Scientist: The target is the RNA-binding protein KhpA, from unclassified Candidatus Dependentiae: MIKDLVEYTIKKIVEEPEKVSVIETQEGKRIVLEVRVASVDVGKVIGKEGRTIKALRNMVSALSEKDSEFLLDVVEAK

The starting antibody Fv, numbered sequentially along each chain, is: VH: EVHLLESGGNLVQPGGSLRLSCAASGFTFSSYGMSWVRQAPGKGLEWVSGVTSSGAYTDYADAVKGRFTITRDNSKNTLYLQMNSLRAEDTAIYYCAKSSLYTPIAGFDSWGQGTLVTVSS VL: DIQMTQSPSSLSASVGDRVTITCQASQDINKELAWYQQKPGKAPELRIYDATRLQTGVPSRFSGSGSGTDFTFTISSLQPEDIATYYCQQNDLLPFTFGPGTKVDIK

Predicted complex (target, then binder):
């Protein structure tokens, strides 16, 4: 659910939406959302001063269950 | 065990250039963001620059923009800082710092011992 | 830029004392705050991340609390090896910024 919303949102702001994927993994108590994008799009996901990625992290936090811990980060797709 | 070793610090005149290196081992270097953080003698810590795990995104503190360039070579497990147009206020110990995440927008969970850059006027 | 302040600038305490250091951000940074310990002549070491989470291998006498703009770092029972300067650091927005540090001494 949250993973799918993040993926949808990222595809709307990048230049190469076909290279977008979001991988969800469990690391201890936290769920890691790894946002994979094309090289050219990493900066768009981060945004000026990191504002875009922080907005995404805030959206995930607002949608998550109270006891859930989500971590969101961006990486270049291989 | 994570290990970061900086080198290339030296005494240089104002306007000069230096290239710092940071050799990394004990972790998958290409999976983590990296930063340079400096500390002037007797002063606190100042973030200088950061780079994402692949090198696709870089950013800099205002004080060094246009003069410093961060790069990384993931095939050599090495982080670099090219410093041009050096000024007296650039005098500091320069630390290599490993992010806990793919981007440098995170805490720094491992640090090198630092390399001293002295810019004498 | 987000400005960080710390209080006090220095303190002295006895072994076994509870030590409290505060950090304030110039704007809401949620929980995007880390605490570092720097022993004399050494590189900084991460002690607390995400305002409250203890880094692996860090003794349980260290703790962090707070969110928003006001944060606290606590050593529940000061030990001789805790002599260091402690820095808070926001990692909410670039450029990342550190507090000016709090020097902790014994006695």
């Amino acid at each position: 659910m949250i993973k799918d919303l993040v993926e949808y949102t990222i595809k709307k702001i990048v230049e190469e939406p076909e290279k977008v994927s979001v991988i969800e993994t469990q690391e201890g108590k936290r769920i890691v959302l790894e946002v994979r994008v094309a090289s050219v799009d990493v900066g768009k996901v981060i945004g000026k001063e990191g504002r875009t990625i922080k907005a995404l992290r805030n959206m995930v936090s607002a949608l998550s269950e109270k006891d859930s811990e989500f971590l969101l980060d961006v990486v270049e797709a291989k | 065990e994570v290990h970061l070793l900086e080198s290339g610090g030296n005494l240089v005149q104002p306007g000069g250039s230096l290239r710092l290196s940071c050799a990394a081992s004990g972790f998958t270097f290409s999976s983590y963001g990296m930063s340079w953080v400096r500390q002037a003698p007797g002063k606190g810590l100042e973030w200088v620059s950061g780079v994402t795990s692949s090198g696709a995104y870089t950013d800099y503190a205002d004080a060094v923009k246009g003069r410093f360039t961060i790069t990384r070579d993931n095939s050599k497990n090495t982080l670099y800082l090219q410093m041009n147009s050096l000024r007296a206020e650039d005098t500091a110990i320069y630390y290599c710092a490993k992010s806990s995440l793919y981007t440098p927008i995170a805490g720094f969970d491992s640090w090198g011992q630092g390399t001293l850059v002295t810019v004498s006027s | 830029d987000i400005q960080m302040t710390q209080s006090p600038s220095s303190l002295s305490a006895s072994v076994g004392d509870r030590v409290t250091i505060t950090c304030q951000a110039s704007q809401d940074i949620n929980k995007e705050l880390a605490w570092y310990q720097q022993k004399p002549g050494k590189a900084p070491e991460l002690r607390i991340y995400d305002a409250t989470r203890l880094q692996t291998g860090v003794p349980s006498r260290f703790s962090g609390s707070g969110s928003g703009t006001d944060f606290t770092f606590t050593i529940s029972s000061l030990q001789p090896e805790d002599i260091a300067t402690y820095y808070c650091q926001q990692n909410d927005l670039l450029p990342f910024t550190f507090g000016p540090g709090t020097k902790v001494d014994i006695k």

Colleague: The structures and binding outcomes here all come from a prediction model, not from measurement.

Scientist: What happens with aspartate in place of VH Thr52 and glutamine in place of VL Glu32?

Colleague: That design is far more likely to bind, by the model, and becomes the reference. In CDR-H2, Thr52 grazes target Val42 and Ile46, and aspartate only Val42. Neither VL residue, in CDR-L1, makes steady contact. In CDR-H3, VH Thr103 trades packing on target Asp73 for Ile46 and Val74, and VH Ile105 gains a backbone hydrogen bond to target Arg57. The benefit may be indirect, and neither replacement can be credited alone.

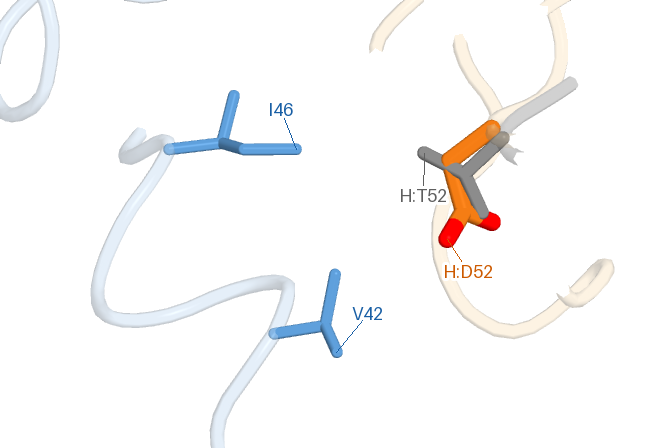
Aspartate (orange) in place of VH Thr52 (gray), with target Val42 and Ile46 (blue). The close-ups each come from a single predicted structure, whose polar contacts are dashed; the text follows the consensus of the predictions, so the two can differ.

Scientist: And tryptophan in place of VH Tyr102, with phenylalanine in place of VL Leu94?

Colleague: The pair is computed to be unfavorable. Tryptophan keeps this CDR-H3 position's packing on target strand residues Glu34, Asp73 and Val75, but loses tyrosine's hydrogen bond to Glu34. In CDR-L3, phenylalanine preserves leucine's packing and backbone hydrogen bond with target Glu49. Larger rings seem to offer little here.

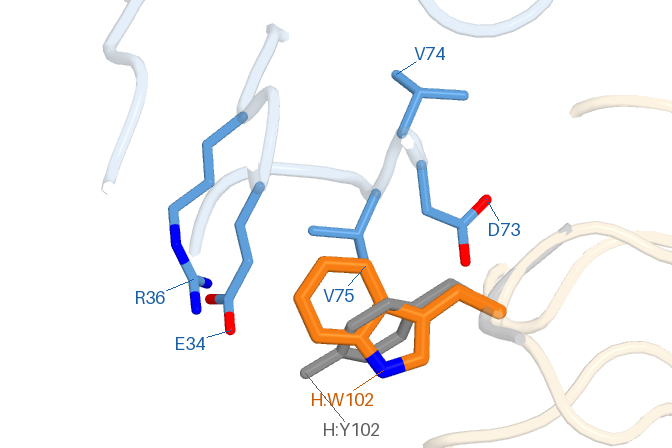
Tryptophan in place of VH Tyr102, with target Glu34, Asp73 and Val75.

Scientist: What about arginine in place of both VH Tyr102 and VL Leu94?

Colleague: This is predicted to be severely damaging, and the model cannot place the antibody reliably. Target Glu34, Asp73 and Glu49 might seem to invite positive charges, but the original side chains pack against them, which flexible, charged arginine may do poorly.

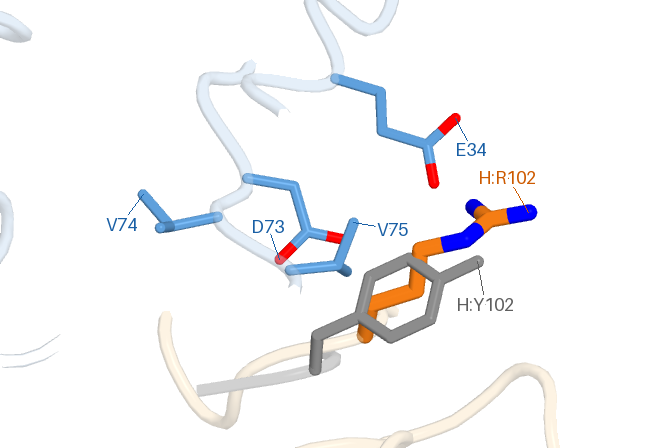
Arginine in place of VH Tyr102, with target Glu34, Asp73 and Val75.

Scientist: How does methionine in place of VL Leu93 fare?

Colleague: It is less likely to bind, by the model. Both side chains pack from CDR-L3 against target helix residues Arg51 and Lys54, whose long carbon stems offer nonpolar surface. The contacts don't explain the difference, though branched leucine may fit more snugly.

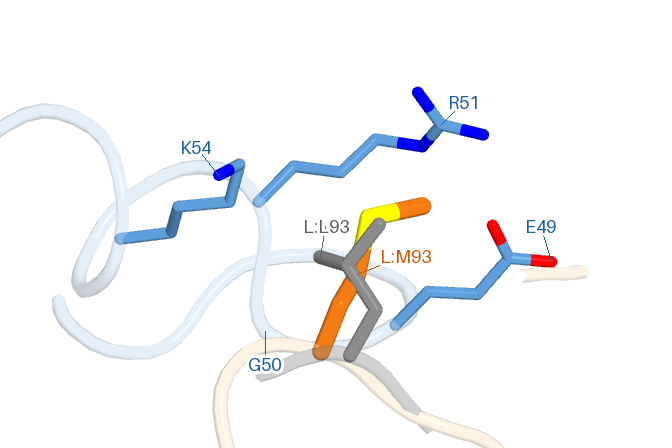
Methionine in place of VL Leu93, with target Arg51 and Lys54.

Scientist: Suppose we have tryptophan in place of VH Leu101?

Colleague: That is computed to be unfavorable. Like leucine, it packs from CDR-H3 on target Leu71 and Asp73, but VH Thr103 leaves target Val74, and VL Asp50 loses its salt bridge with target Arg30. The bulky ring may push its surroundings out of position.

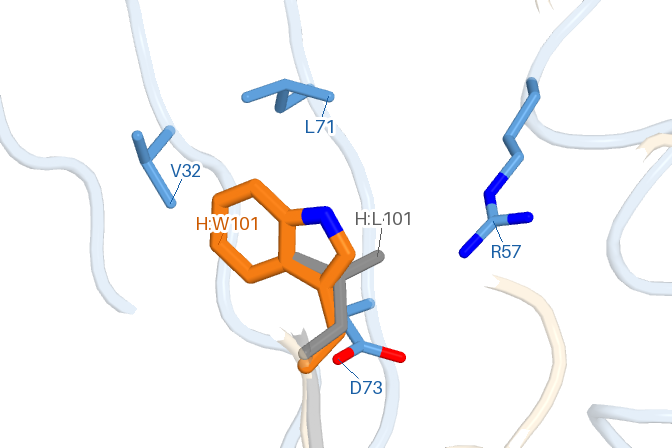
Tryptophan in place of VH Leu101, with target Leu71 and Asp73.

Scientist: And aspartate in place of VH Ser53, plus asparagine in place of VH Asp59?

Colleague: Binding is much less likely, by the model, with no dependable arrangement of the complex. In the reference, these CDR-H2 residues only brush target Val75 and Glu49, respectively. A new negative charge near target Glu76 could be repelled, but the two effects cannot be separated.

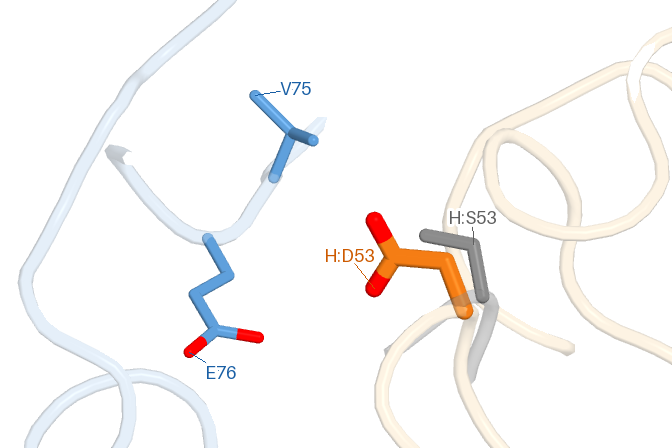
Aspartate in place of VH Ser53, with target Val75 and Glu76.

Scientist: What does methionine in place of VH Tyr57 do?

Colleague: It is predicted to be highly damaging. Tyrosine rests from CDR-H2 on Ile46, in a target helix, whereas methionine leaves the docking uncertain. Being hydrophobic is apparently not enough, and shape may matter.

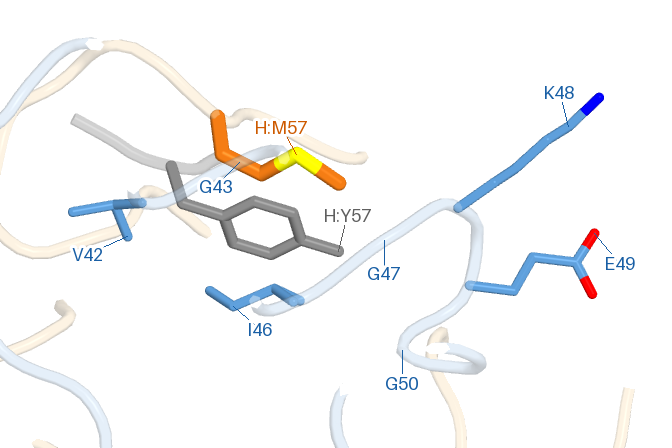
Methionine in place of VH Tyr57, with target Gly43, Ile46 and Gly47.

Scientist: How about aspartate in place of VH Ala56, with methionine in place of VH Leu101?

Colleague: The combination is computed to be unfavorable. Methionine keeps leucine's contacts with target Leu71 and Asp73. In CDR-H2, alanine's packing on target Val42 gives way to a hydrogen bond with Ser39, but the aspartate also lies near target Glu76. That repulsion may outweigh the new bond.

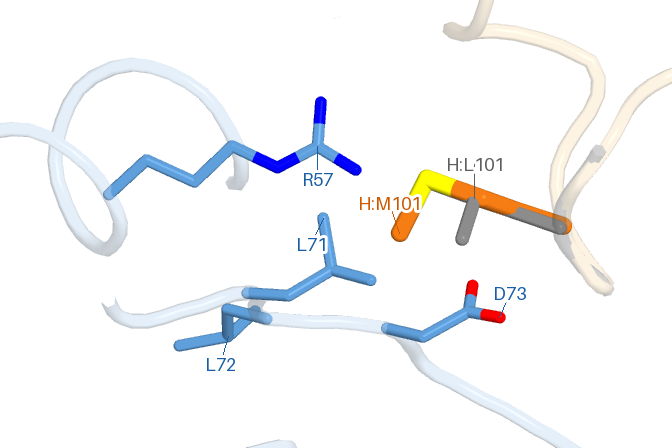
Methionine in place of VH Leu101, with target Leu71 and Asp73.

Scientist: What comes of isoleucine in place of VL Arg53?

Colleague: It is predicted to be tolerated, scarcely differing from the reference, which stays. This CDR-L2 arginine forms a salt bridge with target Glu69 but sits near the like charge of Arg30. Isoleucine makes no steady contact, so losing an attraction and a repulsion together may even out.

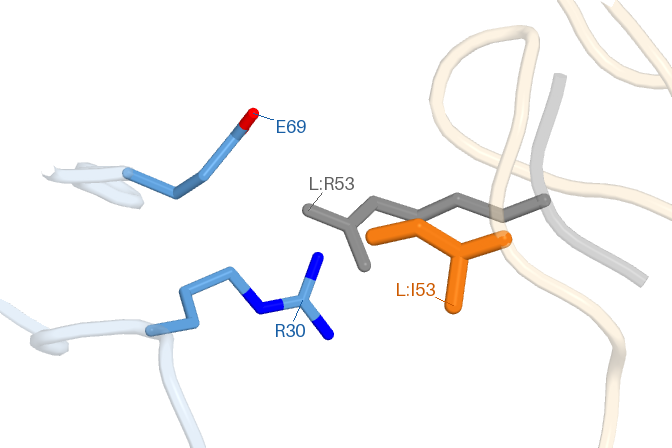
Isoleucine in place of VL Arg53, with target Arg30 and Glu69.

Scientist: And valine in place of VH Tyr57?

Colleague: The design is far less likely to bind, by the model, which finds no convincing fit. Valine may be too short to cover target Ile46 as the ring does.

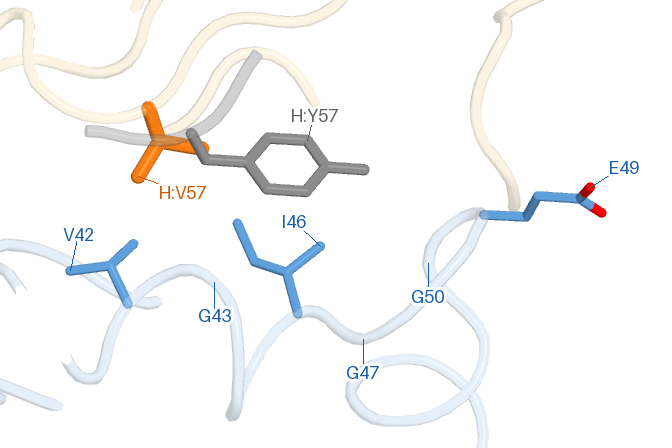
Valine in place of VH Tyr57, with target Gly43, Ile46 and Gly47.

Scientist: What about arginine in place of VH Tyr57?

Colleague: That is computed to be strongly unfavorable, again without a trustworthy complex. Arginine has reach, but its charge probably suits the nonpolar surface of target Ile46 poorly.

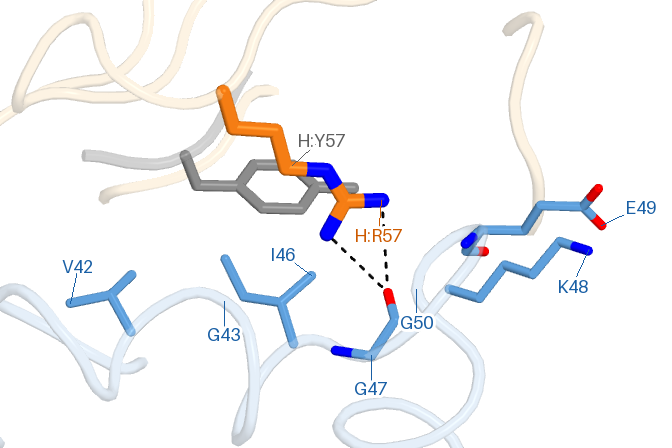
Arginine in place of VH Tyr57, with target Ile46, Lys48 and Glu49.

Scientist: How does serine in place of VL Asn30 turn out?

Colleague: It is predicted to be advantageous, and the reference now includes it. Asparagine hydrogen-bonds from CDR-L1 to target Asn58, while serine has no lasting contact. The contacts don't explain the gain, but an exposed hydrogen bond can be worth little because water competes for it.

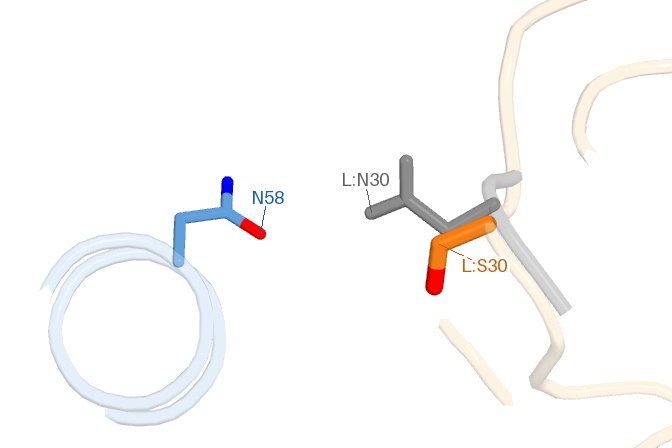
Serine in place of VL Asn30, with target Asn58.

Scientist: And phenylalanine in place of both VH Tyr102 and VL Leu93?

Colleague: The model makes this design much less likely to bind. VH Phe102 retains tyrosine's packing and its backbone hydrogen bond to target Asp73. VL Phe93 keeps target Lys54 but loses Arg51, hinting at a poorer fit there, though either replacement could contribute.

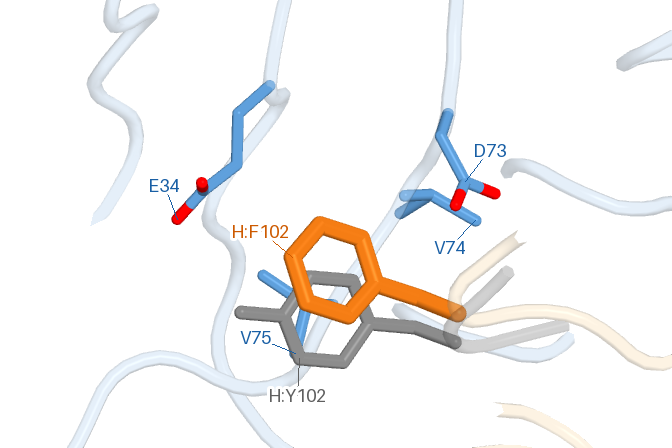
Phenylalanine in place of VH Tyr102, with target Glu34, Asp73 and Val75.

Scientist: What follows from leucine in place of VL Phe96?

Colleague: It is computed to be favorable and joins the reference. Neither residue steadily touches the target from this CDR-L3 position. However, VH Tyr57 gains a hydrogen bond to the backbone of target Gly47, and VH Tyr102 one to Glu34, while VH Thr103 slips off Val74. The smaller side chain may let neighboring loops settle differently.

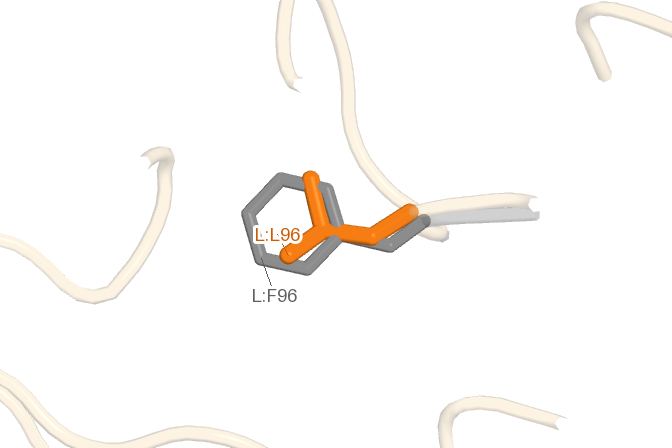
Leucine in place of VL Phe96, with no target residue close enough to draw.

Scientist: What about isoleucine in place of VH Tyr57?

Colleague: It is predicted to be damaging. Isoleucine packs on target Gly43 and Ile46 but cannot make tyrosine's hydrogen bond to Gly47, and VH Ser54 loses its packing on target Glu76. The predicted loss is milder than with methionine, valine or arginine, although the reference has since changed.

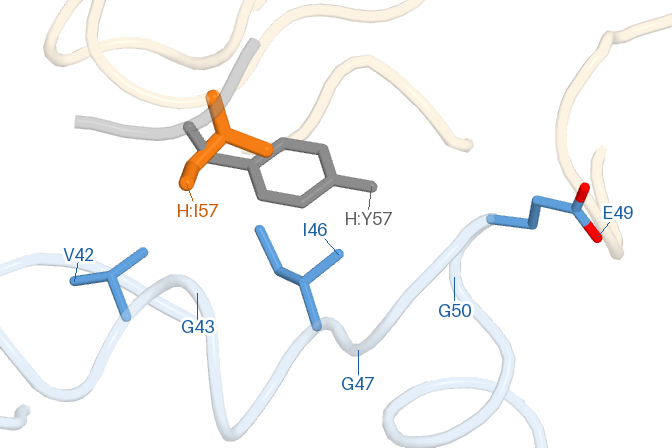
Isoleucine in place of VH Tyr57, with target Gly43, Ile46 and Gly47.

Scientist: And histidine in place of VH Asp52, with phenylalanine in place of VH Tyr57?

Colleague: This design is more likely to bind, by the model, and takes over as the reference. Where aspartate skims target Val42, histidine packs on Val42, Val74 and Val75 and hydrogen-bonds to the Val74 backbone, bridging helix and strand. Phenylalanine stays on target Ile46 without the bond to Gly47, and VH Tyr102 loses target Glu34. Histidine's contacts could explain the gain, but neither replacement appears alone.

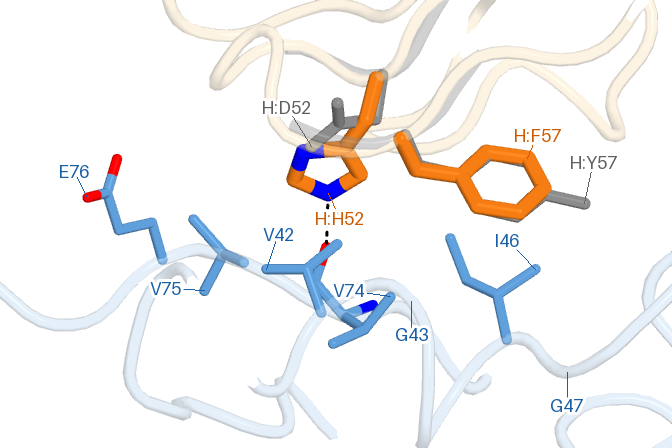
Histidine in place of VH Asp52 and phenylalanine in place of VH Tyr57, with target Val42, Ile46, Val74 and Val75.

Scientist: How about phenylalanine in place of VH Tyr102, with tyrosine in place of VL Leu94?

Colleague: Together they are computed to be unfavorable. VH Phe102 keeps the contacts with target Asp73 and Val75, and VL Tyr94 those with Glu49, so the contacts leave the result unexplained.

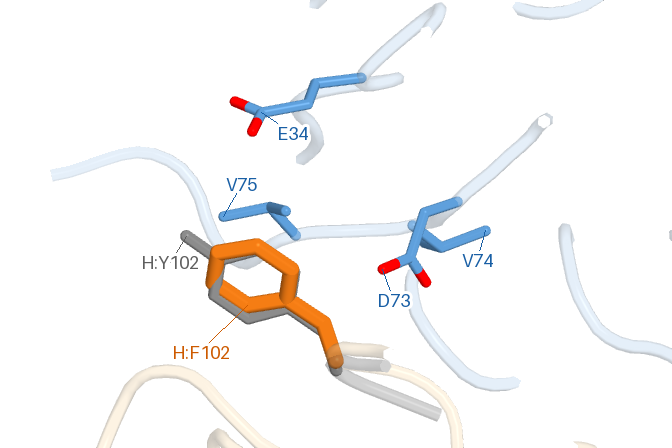
Phenylalanine in place of VH Tyr102, with target Asp73 and Val75.

Scientist: Which design is best overall?

Colleague: The one carrying VH His52 and Phe57 with VL Ser30, Gln32 and Leu96. It has a confidently predicted interface and is far more likely to bind than the start, by the model: VH: EVHLLESGGNLVQPGGSLRLSCAASGFTFSSYGMSWVRQAPGKGLEWVSGVHSSGAFTDYADAVKGRFTITRDNSKNTLYLQMNSLRAEDTAIYYCAKSSLYTPIAGFDSWGQGTLVTVSS VL: DIQMTQSPSSLSASVGDRVTITCQASQDISKQLAWYQQKPGKAPELRIYDATRLQTGVPSRFSGSGSGTDFTFTISSLQPEDIATYYCQQNDLLPLTFGPGTKVDIK

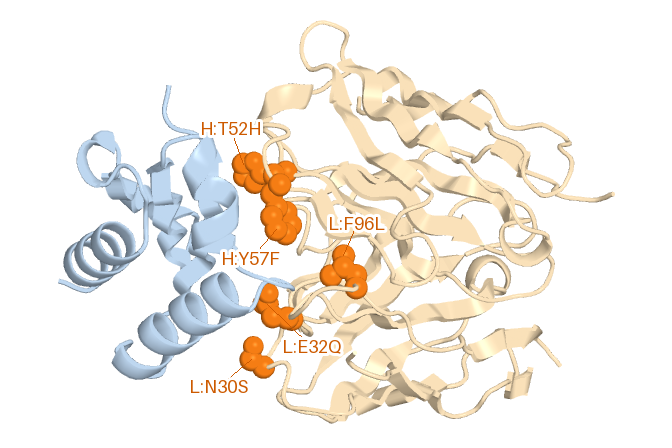
The final complex, with the target pale blue, the binder pale orange and side chains that differ from the start as orange spheres.

Scientist: So what does this target want from a binder?

Colleague: The predictions favor an aromatic ring at VH 57 on target Ile46, together with histidine at VH 52 between target Val42 and Val74. Along the target strand from Leu71 to Val75, they favor VH Leu101 and Tyr102, with backbone hydrogen bonds from VH Tyr102 and Thr103 to Asp73. Leucines at VL 93 and 94 suit target Arg51, Lys54 and Glu49, while VL Asp50 and Asp92 pair with target Arg30 and Lys54. Smaller side chains are favored at VL 30 and 96, and VL Arg53 appears dispensable.

They disfavor the nonaromatic residues tried at VH 57, tryptophan at VH 101 and methionine at VL 93. On the weaker evidence of paired replacements, they also argue against exchanging VH Tyr102, putting rings at VL 93 or 94, and adding negative charge near target Glu76.